Nanobody recognition of a DUF47 family protein

The target was a DUF47 family protein from the archaeon Ignisphaera aggregans. Its site was largely helical, with aromatic and aliphatic side chains bordered by polar and acidic ones.

Target sequence: MFKDFLLKLRGKKGVQGTVDRETMYALYNLLIDVRFDLVEAFYNIARRRLRELYDLYSMTMLKFDKLLQALRRLLDKPIEYGLKRLTDDEVDKFIYILPLELSMTMRSLIQNSKMLKEFSQSTPQHYLKSIINIIDDCIEDVAKYADRILDTYQ

Starting nanobody: EVQLQASGGGFVQPGGSLRLSCAASGSTSNIYYIGWFRQAPGKEREFVSAIRTGGDAESYYADSVKGRFTISRDNSKNTVYLQMNSLRAEDTATYYCAPLASRGYYSYRDYWGQGTQVTVSS

Modelled complex:
Amino acid sequence: MFKDFLLKLRGKKGVQGTVDRETMYALYNLLIDVRFDLVEAFYNIARRRLRELYDLYSMTMLKFDKLLQALRRLLDKPIEYGLKRLTDDEVDKFIYILPLELSMTMRSLIQNSKMLKEFSQSTPQHYLKSIINIIDDCIEDVAKYADRILDTYQ
Amino acid sequence: EVQLQASGGGFVQPGGSLRLSCAASGSTSNIYYIGWFRQAPGKEREFVSAIRTGGDAESYYADSVKGRFTISRDNSKNTVYLQMNSLRAEDTATYYCAPLASRGYYSYRDYWGQGTQVTVSS
């Protein structure tokens, strides 16, 4: 139907939206996969009753979900339920599609999100805070990249 | 690009000691912590110890190893060490070192590396 969401944005009519859309599609799928780790880590942190860490991470999660919502609207995708993790090969394929700067940031986000999930249950709080701060920086960098191209991030 | 390589594993009797090394092959300026992890067959990988790479050498330990294991660093050799004393059978695992808060690129598939085997058996 309307896979032309980029054409709706007026400013995208003068640009080859196929390339930009492919990049945003790859980014969206990678962020969906990252979200599985972020949510599991959030649940684990909540169970530890580490209030300051929980508050910090809540703000990071809000930023992440705002980015994800913006990409979903850009790609004209409905809210999806029952999503599954990407395989390692699928992750590699999406990473390969991304421009170099974005791929470097996404690899860092993936690595730190996986670490946060794996160690959120037992690792000391201040250590987790350092990982969360890096994740937050990665999210901001992805959002800045998307805003430069699409001017649609909110 | 930096790569971390764990080494120094081996076979040891209960009560014995081993010292593991984690050598970095490049600059660690983008790595905030280097950590040791272990995985026994059929079990989840678990945190063992971590040390900050810059500034004060803050270190952290899992409760199961506190008082027996000591993590340290030698910046002149770009290496982190894990001194394991009073070893027990339950310490048997493959030990890995990995960056735990970094802004650098590491291959998603090479993040854990090969590890080094520690076997404690009577």
């Amino acid at each position: 139907m309307f896979k032309d969401f980029l054409l709706k944005l007026r400013g995208k009519k003068g640009v080859q939206g196929t390339v930009d859309r492919e990049t945003m599609y790859a980014l969206y799928n990678l962020l969906i996969d990252v979200r599985f780790d972020l949510v599991e880590a959030f649940y684990n942190i909540a169970r530890r009753r580490l209030r300051e860490l929980y508050d910090l991470y809540s703000m990071t999660m809000l930023k992440f979900d705002k980015l994800l919502q913006a990409l979903r609207r850009l790609l004209d995708k409905p809210i999806e339920y029952g999503l599954k993790r990407l395989t390692d090969d699928e992750v590699d394929k999406f990473i390969y599609i991304l421009p170099l700067e974005l791929s470097m940031t996404m690899r860092s986000l993936i690595q730190n999100s996986k670490m946060l999930k794996e160690f959120s249950q037992s690792t000391p709080q201040h250590y987790l805070k350092s990982i969360i701060n890096i994740i937050d920086d990665c999210i901001e960098d992805v959002a800045k990249y998307a805003d430069r191209i699409l001017d649609t991030y909110q | 690009e930096v790569q971390l390589q764990a080494s120094g594993g081996g076979f040891v009797q209960p009560g014995g000691s081993l010292r593991l090394s984690c050598a970095a092959s490049g600059s660690t300026s983008n790595i905030y912590y280097i950590g040791w992890f272990r995985q026994a067959p059929g079990k989840e990988r678990e945190f063992v110890s971590a040390i900050r790479t810059g500034g004060d050498a803050e270190s952290y330990y899992a409760d199961s190893v506190k008082g027996r294991f000591t993590i340290s660093r030698d910046n002149s050799k770009n290496t982190v060490y894990l001194q394991m004393n009073s070893l027990r059978a339950e310490d048997t695992a493959t030990y890995y070192c990995a960056p735990l808060a970094s802004r650098g690129y590491y291959s998603y598939r090479d993040y854990w590396g090969q590890g080094t085997q520690v076997t404690v058996s009577s």

All structures and outcomes were computed rather than measured, with each effect resting on how a prediction model scored the interface. Numbering is sequential along each chain, without an antibody scheme.

The starting nanobody made most of its contacts through CDR3, its third binding loop, which covered target Q111 and M115 and formed salt bridges through two arginines. Framework residues helped to cover target F119 and Y127. Each trial swapped binder residues in the baseline, the best design up to that point.

The first trial made the swap R103N and scored below the baseline. The arginine had rested against target I134 and formed a salt bridge with D137, whereas the variant could not be placed reliably. Asparagine is short and neutral, so it probably lacked both the reach and the charge for this patch.

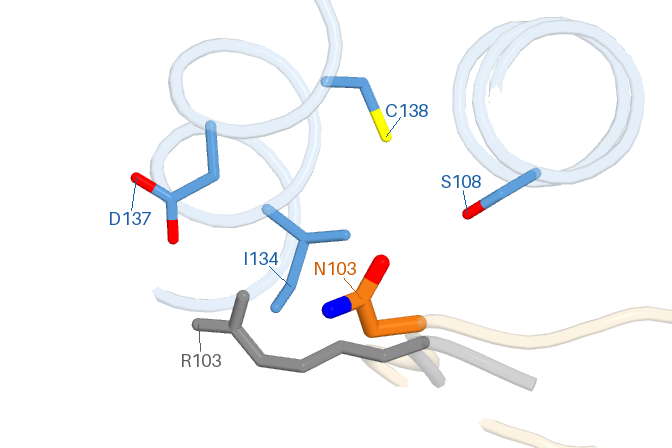
R103N with target S108, I134, D137 and C138; in close-ups the old side chain is gray, the new one orange and the target's residues blue. Only one of the repeated predictions is pictured each time, with dashes for its possible hydrogen bonds; some don't hold up in repeat predictions, and the text doesn't count them.

A50W+L100Y+Y108F gave a poorer predicted binder. Binder A50 had touched target Y127, L100 had lain against target M115 and Y127, and Y108 had met target I110. No dependable pose emerged afterward. Two larger side chains near Y127 may have crowded it, but the effects of the swaps could not be separated.

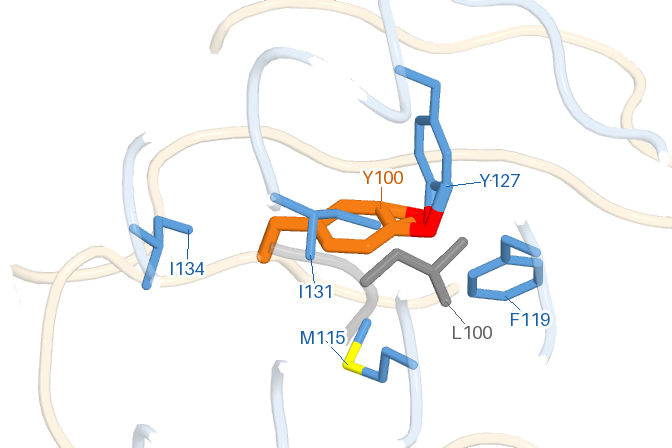
L100Y with target M115, F119, Y127, I131 and I134.

Y111I scored above the starting design and became the baseline. The tyrosine had contacted target Q111 and M115, while isoleucine lay against K114 and M115. Binder Y108 also gained packing with target R107 and a backbone hydrogen bond to K114. A compact, branched side chain may have fitted this helix better and let the neighboring loop settle.

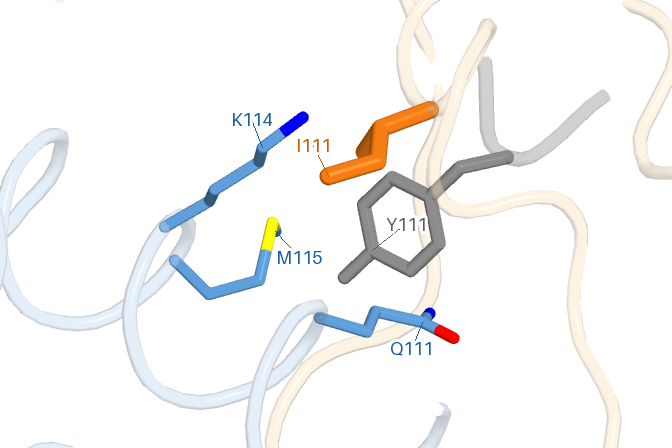
Y111I with target Q111, K114 and M115.

With G104Y, the nanobody was less likely to bind, by the model. The glycine had only grazed target M104 and S108, and the variant's placement was uncertain. Glycine permits backbone shapes that other residues resist, so its value may have lain in shaping the loop.

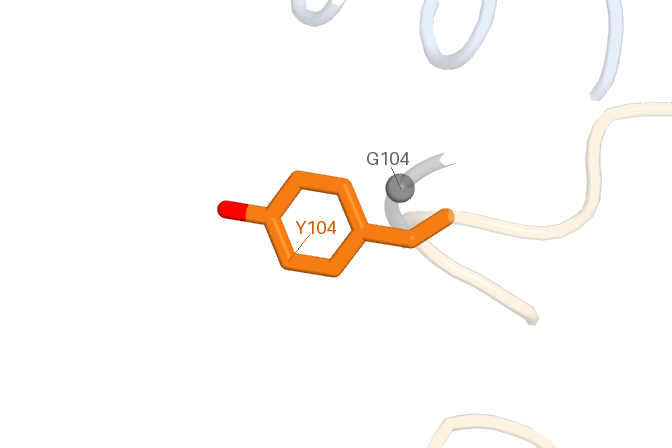
G104Y, with no target residue near enough to be drawn.

R109K scored about level with the baseline and was not retained. Both side chains packed against target D88 and D92, but arginine formed salt bridges with D89 and D92, and lysine only with D92. Binder R103 gained a contact with target C138. Either long, positive side chain appeared to suit this acidic patch.

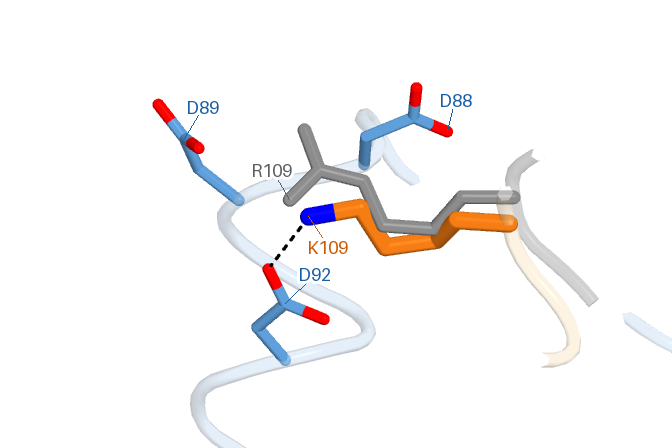
R109K with target D88, D89 and D92.

The swap L100F left predicted binding about the same, and leucine stayed. In the baseline it touched target F119, Y127 and I131. Phenylalanine kept the latter two and exchanged F119 for M115 and T123, while binder R103 again reached target C138. This hydrophobic patch seemed to accept a ring without rewarding it.

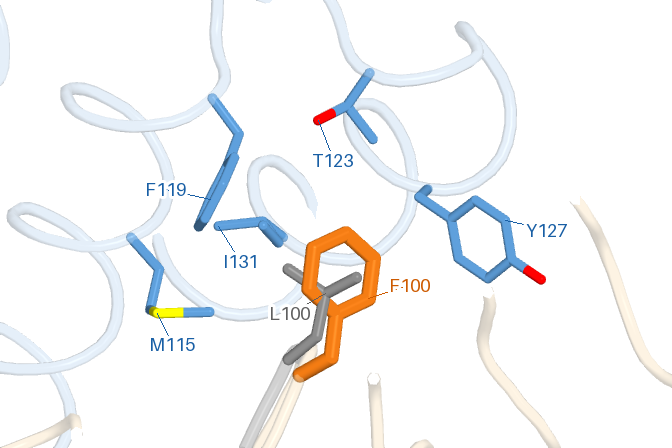
L100F with target M115, F119, T123, Y127 and I131.

R52G+S102N+S107L produced a far better predicted binder, and all three swaps were carried forward. Position 52 had no stable target contact before or after. Binder S102 had made backbone hydrogen bonds to target S108 and N112 and a hydrogen bond to Q111; asparagine kept the N112 bond and packed against M115. At position 107, leucine reached target I110 and Q111, where serine had made no lasting contact.

Elsewhere, binder F47 gained packing and a backbone hydrogen bond with target S122, and binder Y105 met target S108. Binder A50 lost a backbone hydrogen bond to target Y127, and binder Y108 let go of target V91 and D92. The added nonpolar packing plausibly helped, although no single swap could be credited.

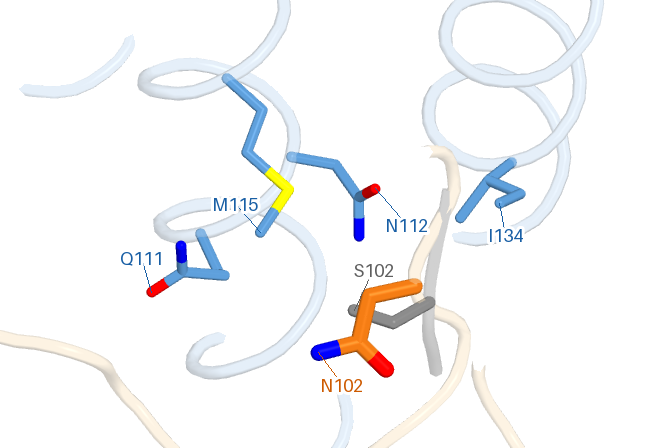
S102N with target Q111, N112, M115 and I134.

A98M scored far below the new baseline. Alanine and methionine both touched target F119, but the surroundings shifted. Binder F47 lost its hold on target S122, and N102 left target M115, while binder L100 and I111 picked up target M115 and Q111, respectively. The longer side chain may have disturbed an already close fit.

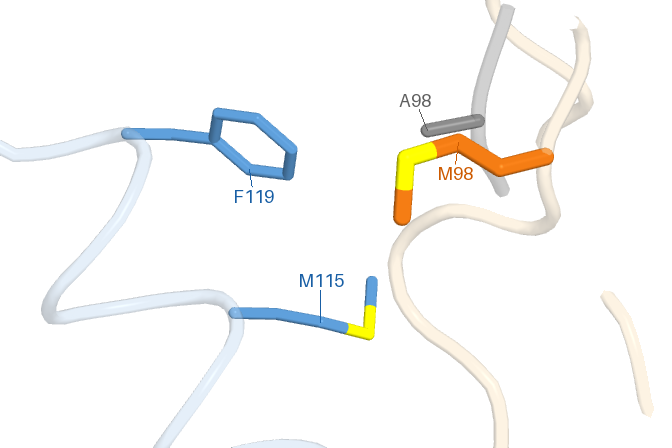
A98M with target M115 and F119.

After L100M, the design was about as likely to bind, by the model, and the baseline stood. Methionine covered target F119 and Y127 just as leucine had, and binder Y33 gained a hydrogen bond to target S130. Together with L100F, this suggested that hydrophobic character mattered more here than exact shape.

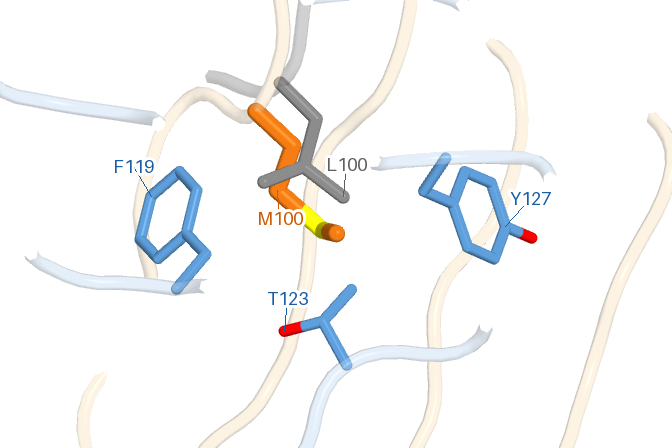
L100M with target F119, T123 and Y127.

The trial of Y106Q+L107Y+Y108R yielded a poorer predicted binder. Position 106 only brushed target Q111 in either form. At 107, tyrosine kept target I110 but traded Q111 for I95 and R107. At 108, arginine retained the backbone hydrogen bond to target Q111 but lost the packing against it. Binder R109 gained a salt bridge to target D89 and a backbone hydrogen bond to K114. Thinner coverage of Q111 may have outweighed those gains.

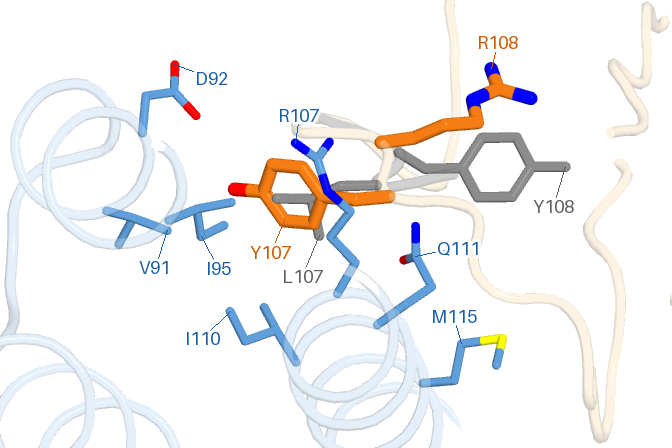
L107Y+Y108R with target residues including I95, R107, I110 and Q111.

A101V made the nanobody more likely to bind, by the model, and entered the baseline. Alanine had touched target S130, and valine reached Y127 as well. Binder Y105 gained a contact with target R107, while Y33 lost a hydrogen bond to target H126. Valine's small nonpolar branch probably filled spare room beside the target's ring.

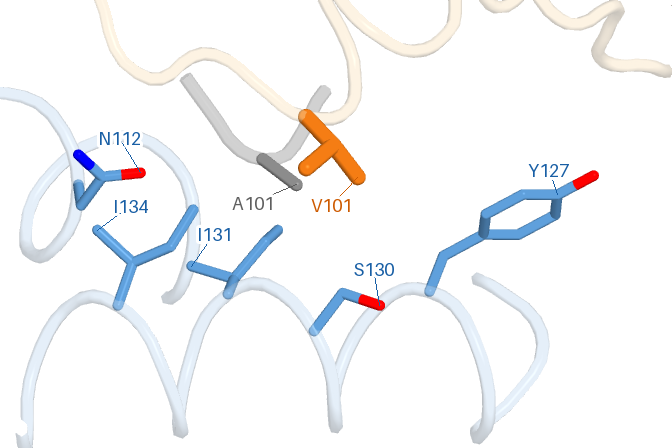
A101V with target N112, Y127, S130, I131 and I134.

L100Y+V101H+Y108M scored far below that baseline. Binder L100 and V101 had together covered target F119, Y127 and S130. Binder Y108 had packed against target Q111 and M115, with backbone hydrogen bonds to Q111 and K114. The model found no trustworthy arrangement for the variant. Larger, more polar residues beside Y127 were one possible cause, and loss of the ring at 108 another.

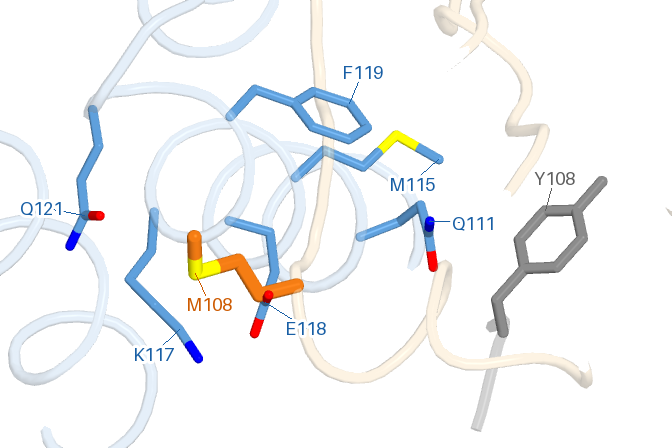
Y108M, overlaid on the baseline pose, with target residues including Q111, M115, E118 and F119.

Y105M+Y108W+I111L gave a much poorer predicted binder. Binder Y105 had spanned target M104, R107 and S108, of which methionine kept only M104. Tryptophan at 108 lay against target V91, R107, I110 and Q111, without the former backbone hydrogen bonds. Binder I111 had contacted target K114, M115, E118 and F119, yet leucine scarcely reached M115. Binder N102 also lost target M115, so the swaps together seemed to loosen the fit around that residue.

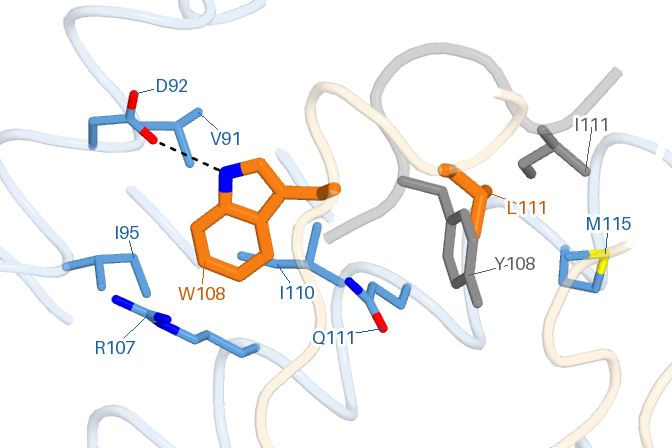
Y108W+I111L with target residues including V91, R107, I110, Q111 and M115.

With G104N, the design scored far below the baseline. Glycine had skimmed target S108, asparagine held no consistent contact, and binder I111 lost its packing against target K114. These small changes did not explain so large a drop, which again hinted at a role for loop shape.

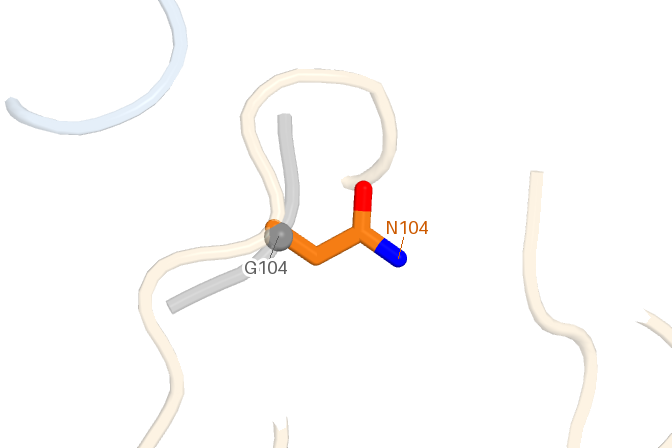
G104N, with no target residue within drawing distance.

A50F left the nanobody far less likely to bind, by the model. Alanine had sat directly against target Y127, and the variant had no reliable pose. Binder Y33, F47 and Y60 also surrounded that tyrosine, so there was probably no room for another ring.

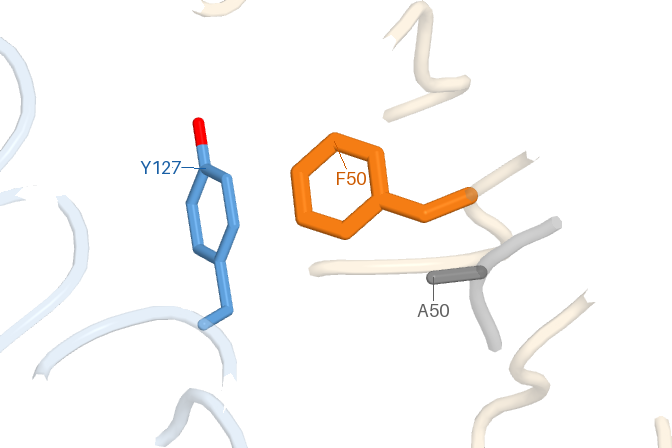
A50F with target Y127.

The swap P99T made a far poorer predicted binder. Proline had rested on target M115, and the threonine variant could not be positioned with confidence. Proline both supplies a nonpolar surface and restrains the backbone, and losing either property could have mattered.

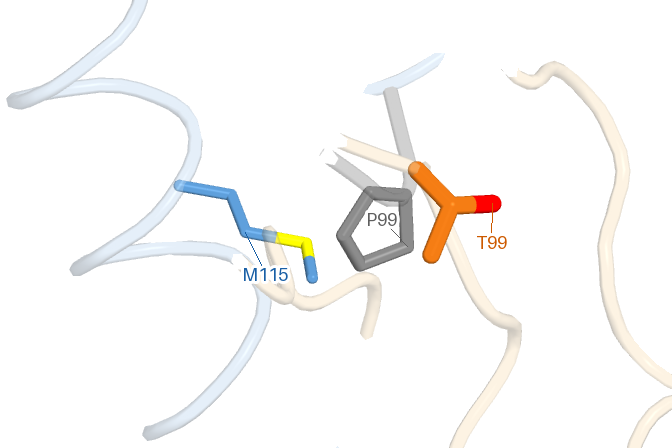
P99T, overlaid on the baseline pose, with target M115.

G104D scored far below the baseline. A marginal contact with target S108 gave way to an equally faint one with M104, and binder Y105 lost target R107. Aromatic, neutral polar and acidic replacements had now all lowered predicted binding, which pointed toward a need for glycine's small size or backbone freedom.

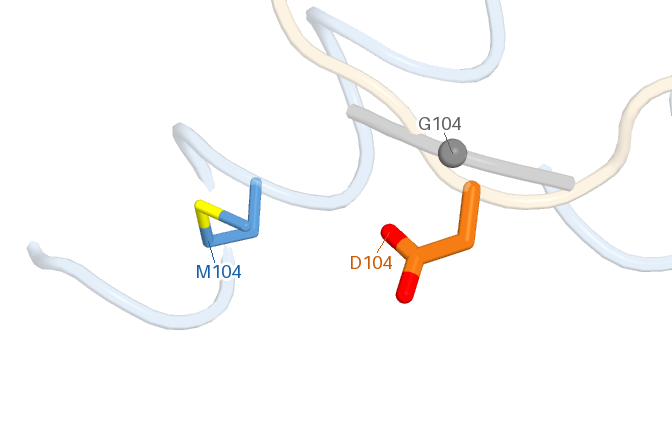
G104D with target M104.

Y33F+Y105F+Y108F was much less likely to bind, by the model. Position 33 still touched target Y127, but 105 kept only target M104, and 108 kept only its packing against target Q111, losing M115 and its backbone hydrogen bonds. Target E118 lost its salt bridge with binder R45 and its contact with binder I111, and binder V101 left target Y127. Since each swap removed only a hydroxyl, at least one of those groups probably helped to hold the arrangement.

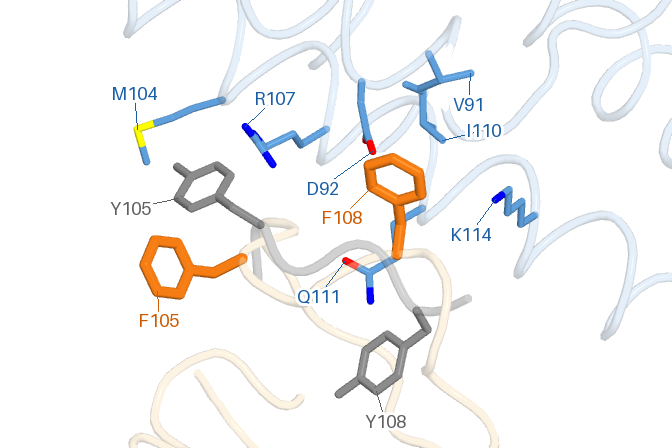
Y105F+Y108F with target residues including M104, R107, I110, Q111 and K114.

The best design overall carried R52G+A101V+S102N+S107L+Y111I. It was a far better predicted binder than the starting nanobody, and its interface was modelled with confidence.

Final nanobody: EVQLQASGGGFVQPGGSLRLSCAASGSTSNIYYIGWFRQAPGKEREFVSAIGTGGDAESYYADSVKGRFTISRDNSKNTVYLQMNSLRAEDTATYYCAPLVNRGYYLYRDIWGQGTQVTVSS

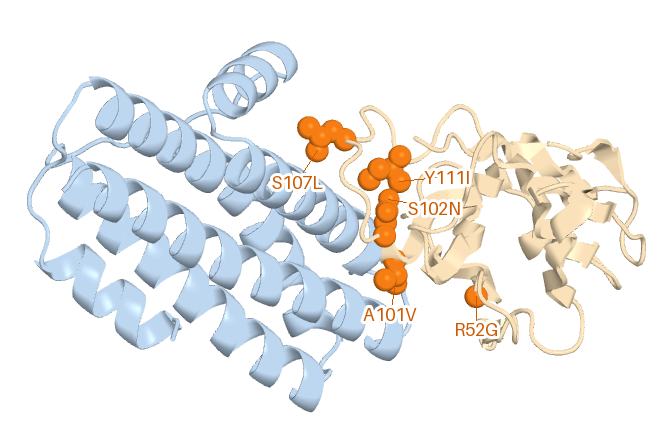
The whole final complex, with the target pale blue, the binder pale orange and the side chains that differ from the start as orange spheres.

The predictions favored close, nonpolar coverage of target M115, F119 and Y127. Binder Y33, F47 and Y60 supplied rings around Y127, and binder F37 and W112 did so at F119. Branched side chains were preferred at binder 101 and 111, where valine and isoleucine each helped alone, and position 100 accepted leucine, phenylalanine or methionine. Along the helix bearing target Q111, the favored binder set was N102, Y105, L107 and Y108, although these positions were tested only in combinations. The acidic borders were matched by positive charges, with arginine at binder 103 facing target D137 and arginine or lysine at 109 facing target D92.

The predictions disfavored bulky replacements for binder A50 and A98, a short neutral residue at 103, and the joint removal of the tyrosine hydroxyls at 33, 105 and 108. They also favored leaving binder P99 and G104 in place, probably because those residues shaped the loop that carried most of the interface.